The target is a four-helix bundle copper-binding protein from Gemmata obscuriglobus. The site is a patch of helical surface and an adjoining loop, approached by a 94-residue minibinder. Every structure here is computed, and every effect on binding is a prediction rather than a measurement.

Target sequence: MGQPKGTRHDAAFESCAKACNDCEQVCTSCATHCADLLAQGQKDHQKTLATCRDCATTCAAAARIVAAKGPFADLICTACADACKRCGDACDQFKDDPMMKQCADECRRCEKVCRDMPARTGAKGK

Starting binder: GLERRLEEAMEEILAFARGEAPLTAASVLAYYDPIQALRWSPAYSREELQRIIDEFRRLAEEQLSRVDPGSKRAKIARSIFEFGFELVEEYLRR

At the outset, the binder's helix 2 lies against target A35, D36, A39, L49, A50, R53 and D54, while its helix 4 meets target G41 and Q46. Each mutant is built on and compared with the incumbent, the best design so far. Edited residues always belong to the binder.

## L29→Q

L29, in helix 2, packs against target A35 and L49. Can glutamine take its place?

The edit is predicted to diminish binding sharply, and no reliable pose emerges. In this starting design, the leucine's nonpolar contact may be hard to spare.

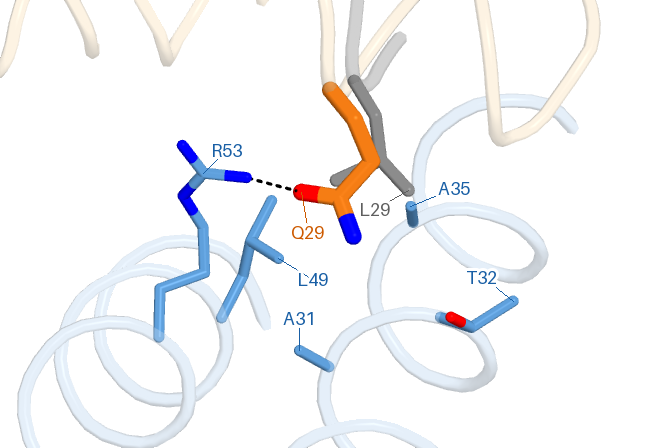
L29→Q beside target A35, L49 and R53, with the old side chain gray, the new one orange and target residues blue. Only one of the repeated predictions is pictured each time, with dashes for its possible hydrogen bonds; the text goes by what most predictions agree on, which may be fewer bonds.

## F83→Y

F83, in helix 4, rests on target Q46. What does adding a hydroxyl do?

Tyrosine is expected to hurt, and the binder cannot be placed with confidence. The polar tip may sit poorly here, though no contacts confirm that.

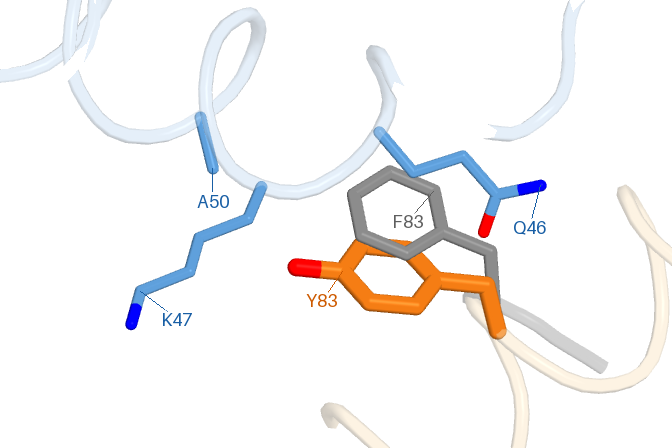
F83→Y near target Q46, K47 and A50.

## L23→F, L29→V, Q36→K, S79→N

Loop residue L23 touches target A39, and L29 touches A35 and L49. Q36 and S79 hydrogen-bond to target D54 and Q46, respectively. What if all four change?

Together they are predicted to diminish binding greatly, leaving the pose uncertain. No single edit can be blamed.

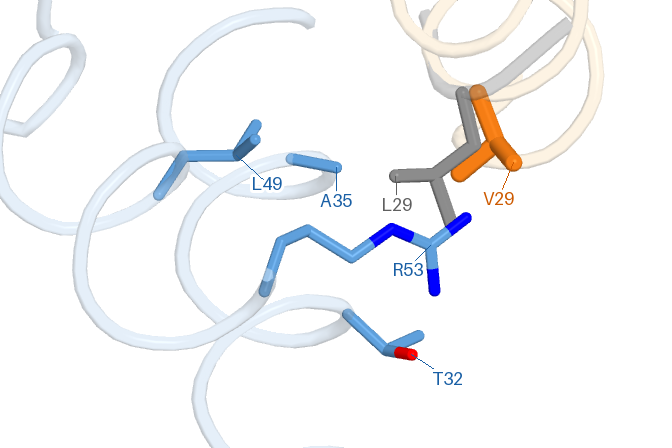
L29→V, laid onto the earlier design's pose, near target T32, A35, L49 and R53.

## F83→W

The incumbent still has F83 against target Q46. How does a larger ring system fare?

Tryptophan is predicted to boost binding, and this mutant becomes the incumbent. W83 keeps Q46 and also reaches target L38 and L49, probably covering nonpolar surface that phenylalanine left exposed.

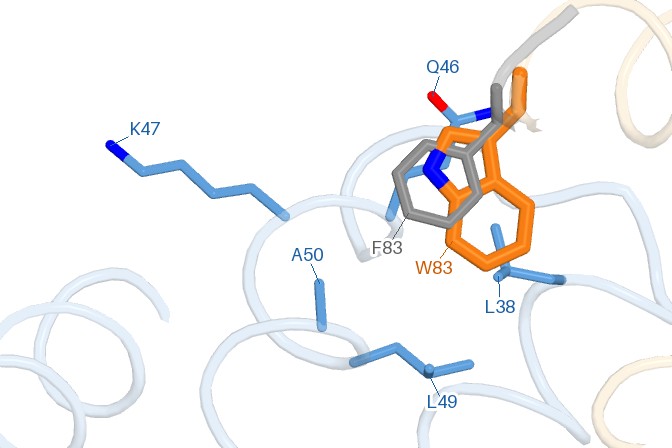
F83→W among target L38, Q46 and L49.

## W83→H

W83 now spans target L38, Q46 and L49. Will histidine serve?

It is expected to hurt badly, with no dependable pose, so W83 stays. A small, polar ring is probably a poor cover for the two leucines.

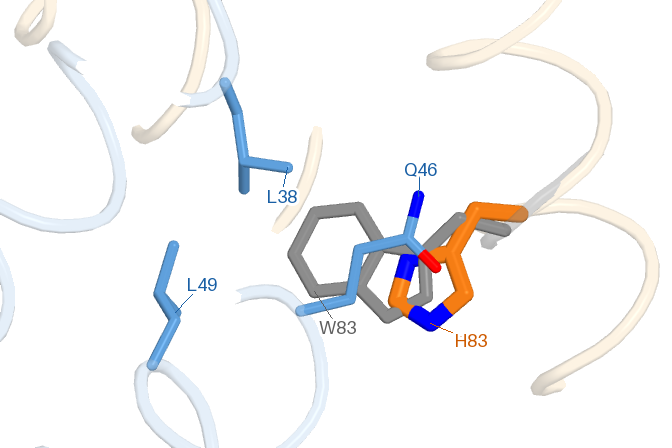
W83→H with target L38, Q46 and L49.

## L29→Y

L29 lies against target A35 and L49. What happens with tyrosine there?

The edit is predicted to diminish binding. Y29 hydrogen-bonds to target T32 and to the backbone of A31 and T32, and packs against T32, A35, L49 and R53. Binder V28, however, loses target L38. The bulky ring may shift helix 2, costing more than its new contacts return.

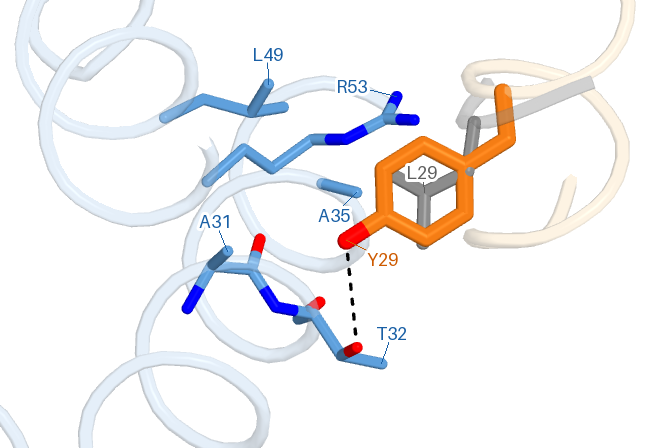
L29→Y near target A31, T32, A35, L49 and R53.

## L29→E

How does a negative charge fare in place of L29 and its contacts with target A35 and L49?

Predicted binding is essentially unchanged, and the incumbent stands. E29 gives up L49 but hydrogen-bonds to target T32, packs against T32 and A35, and forms a salt bridge with R53. The polar gains seem to balance the lost nonpolar contact.

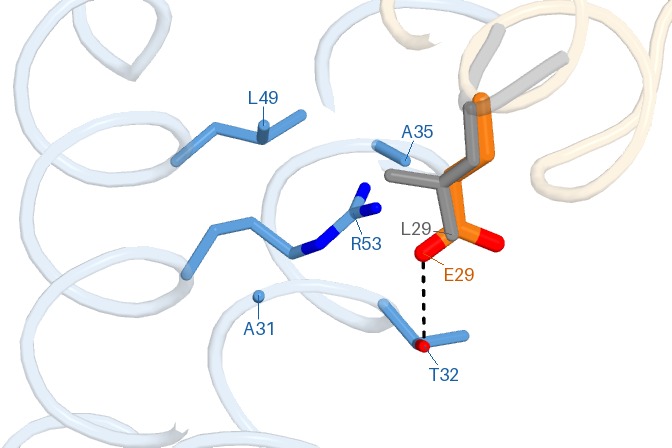
L29→E near target T32, A35, L49 and R53.

## P34→A

P34 sits in helix 2 and makes no lasting contact with the target. Does replacing it with alanine matter?

The edit is expected to help, and it is carried forward. A34 has no steady contact either, but binder L29 gains target T32. Proline lacks a backbone hydrogen-bond donor, so removing it may let this contact-bearing helix settle better.

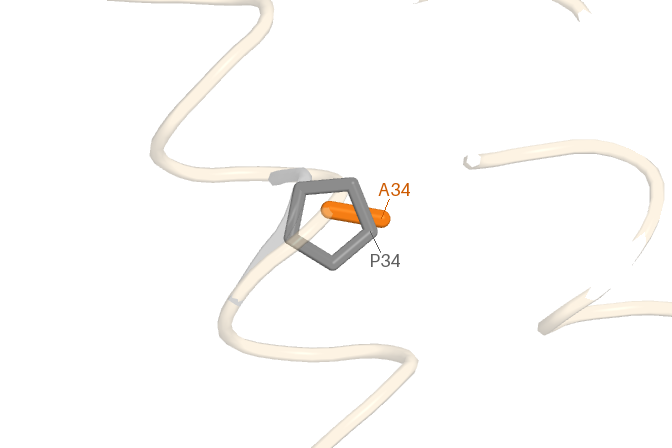
P34→A, with no target residue close enough to draw.

## E12→P

E12, in helix 1, has no steady partner on the target. What does proline do here?

It is expected to make little difference and is not kept. P12 stays off the target too, and any distortion of helix 1 apparently spares the interface.

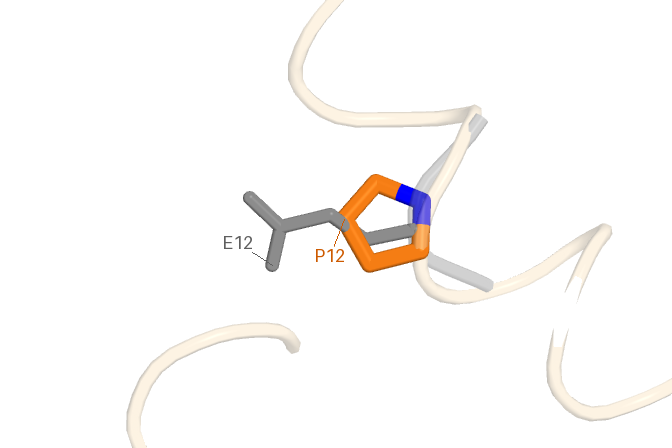
E12→P, with no target residue within drawing range.

## L29→Q, S79→D, I80→L, E82→D

L29 now packs against target T32, A35, L49 and R53. In helix 4, S79 touches target K43, I80 grazes L38, and E82 has no steady contact. How does this combination fare?

It is predicted to boost binding and becomes the incumbent. Q29 hydrogen-bonds to target T32 and R53 while keeping A35. D79 lies against K43, where a negative charge could be welcome, and L80 and D82 behave like their predecessors.

The credit cannot be divided. Still, the glutamine that was so costly in the starting design is accommodated here, perhaps because W83 now covers target L49.

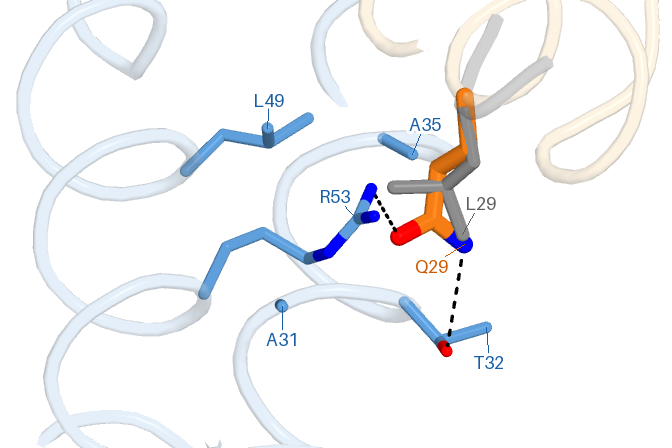
L29→Q near target T32, A35, L49 and R53.

## F16→L, A25→L, K72→L, D79→E

F16 brushes target A39, and K72 brushes Q40. A25 packs against target A35 and D36, and D79 against K43. What follows from changing these together?

The mutant is expected to hurt binding severely and yields no trustworthy pose. Crowding at position 25 is one possibility, but the edits are not separated.

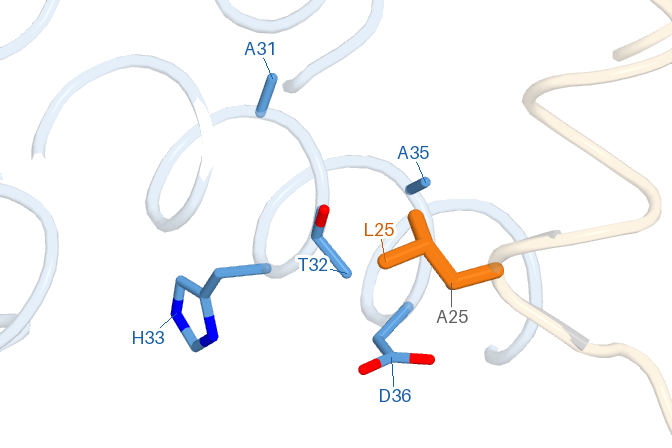
A25→L, laid onto the earlier design's pose, near target T32, A35 and D36.

## A25→W

A25, in helix 2, sits against target A35 and D36. What does tryptophan alone do there?

It is predicted to diminish binding, so alanine stays. W25 keeps both partners and adds target T32, so lost contacts do not explain the result. A small side chain may let the helices approach more closely.

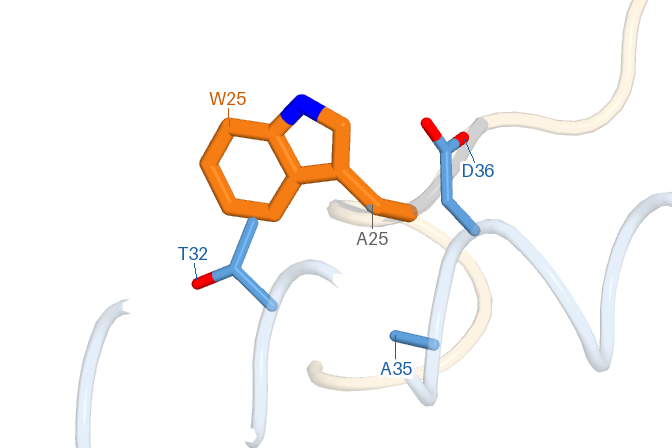
W at position 25 replacing A, beside target T32, A35 and D36.

## L23→I, Q29→L, K72→N, W83→L

L23 touches target A39, and Q29 hydrogen-bonds to T32 and R53. K72 skims target Q40, while W83 covers L38, Q46 and L49. What is the joint effect of these edits?

They are expected to hurt greatly. I23 keeps A39, L29 packs against T32, A35 and R53 without the hydrogen bonds, and N72 loses steady contact. L83 retains only Q46. Uncovering the target's leucines is a plausible cause, though this mutant cannot isolate it.

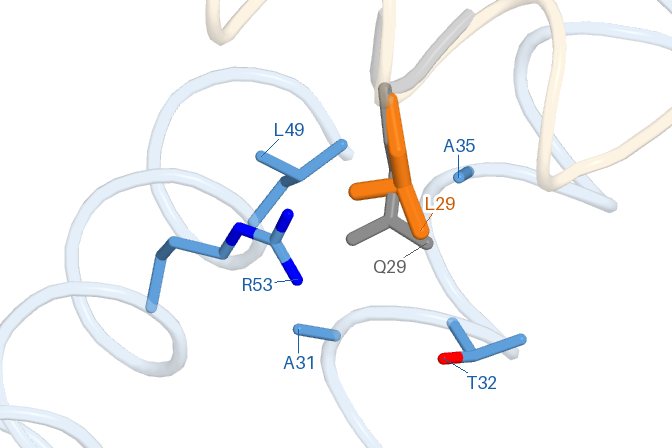
Q29→L near target T32, A35, L49 and R53.

## Y32→P

Y32, in helix 2, lies across target L49, A50 and R53. How does proline compare?

A steep drop in binding is predicted. P32 holds no steady contact, and binder A25 loses target D36. Binder Q29 picks up packing with L49 and R53 but loses its hydrogen bond to T32. Proline removes the ring and probably distorts the helix as well.

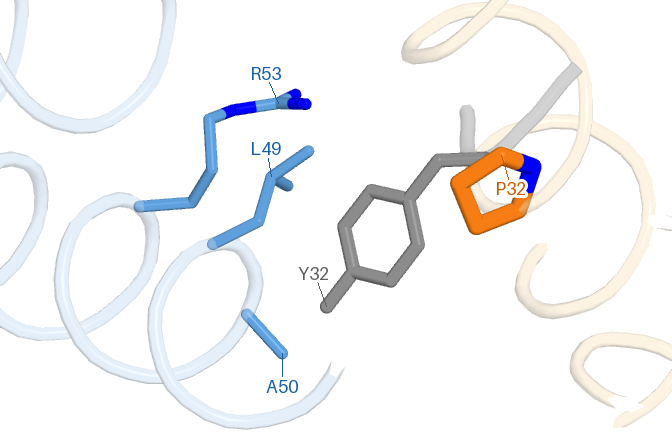
Y32→P facing target L49, A50 and R53.

## L14→F

L14, in helix 1, has no lasting contact with the target. Does phenylalanine change anything?

Predicted binding holds about level, and the incumbent remains. F14 also stays off the target. Binder I76 gains target Q40, evidently to little effect.

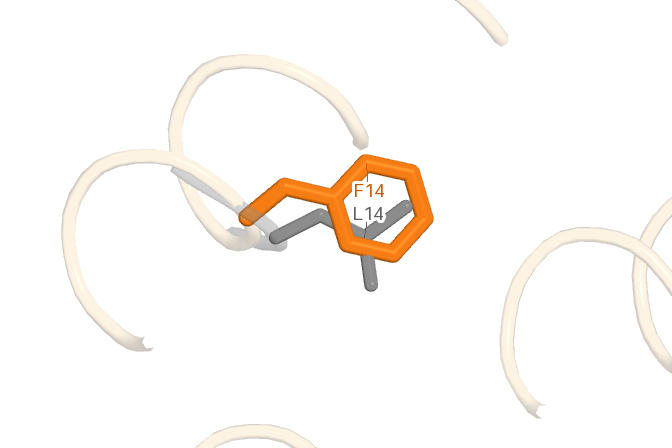
L14→F, with no target residue near enough to show.

## I76→T

I76, in helix 4, rests on G41 in the target's loop. What about the smaller, more polar threonine?

The edit is predicted to be neutral and is not adopted. T76 still touches G41, suggesting that this contact does not need isoleucine's full nonpolar bulk.

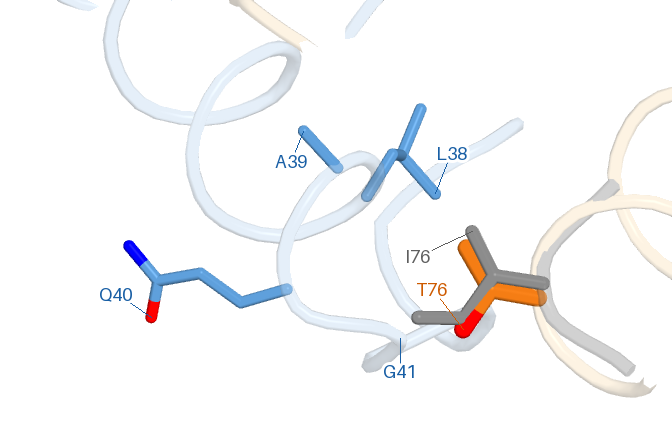
I76→T near target A39, Q40 and G41.

## W83→A

W83 covers target L38, Q46 and L49. What happens when it is trimmed to alanine?

This is expected to hurt a great deal. A83 touches only Q46, and binder Y32 loses target A50 and R53. The tryptophan appears both to cover the leucines and to steady the pose that helix 2 relies on.

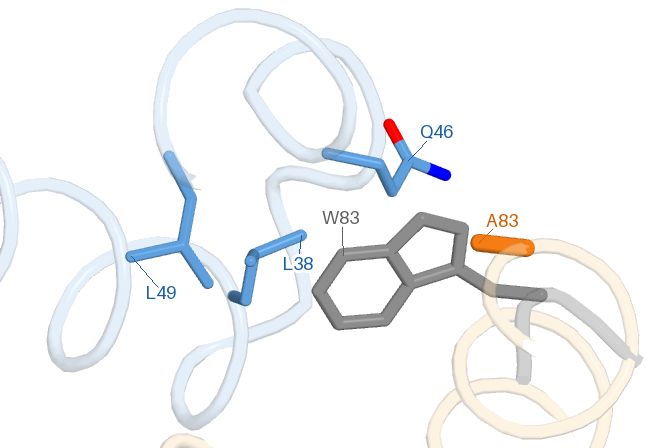
W83→A with target L38, Q46 and L49.

## Y32→V

Y32 spans target L49, A50 and R53. Can valine fill the role?

Valine is predicted to diminish binding strongly. V32 reaches only R53. Like proline, it leaves L49 and A50 without this position's cover, which points to a need for a long, broad side chain, although both replacements also suit helices poorly.

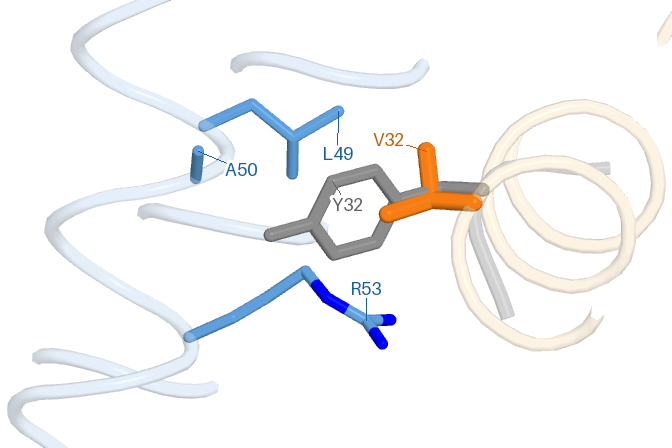
Y32→V facing target L49, A50 and R53.

## What this target wants

The best design carries F83→W, P34→A, L29→Q, S79→D, I80→L and E82→D. It is predicted to bind far better than the starting design, with a confidently modelled interface.

Final binder: GLERRLEEAMEEILAFARGEAPLTAASVQAYYDAIQALRWSPAYSREELQRIIDEFRRLAEEQLSRVDPGSKRAKIARDLFDWGFELVEEYLRR

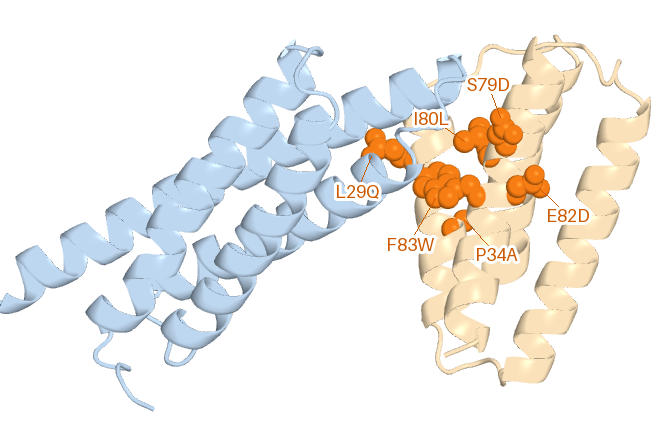
The final complex, with the target pale blue, the binder pale orange and side chains that differ from the start as orange spheres.

The predictions favor two large aromatic anchors on the binder: W83 over target L38, Q46 and L49, and Y32 over L49, A50 and R53. They also favor alanine over proline at binder position 34, and a small residue at 25 against target A35 and D36.

Binder position 29 depends on context. With W83 present, leucine and glutamate fare alike, and the best design uses glutamine to hydrogen-bond with target T32 and R53. Binder D33 adds a salt bridge to R53, and L23 and V28 cover target A39, though none of these three is tested alone. At the target's loop, binder D79 meets K43, and position 76 accepts isoleucine or threonine against G41. Binder K75 remains close to the like-charged K43, an untested possible liability.

The predictions argue against shrinking either anchor, putting tyrosine or histidine at 83, placing proline at 32, or adding bulky rings at 25 or 29, even when those rings make extra contacts.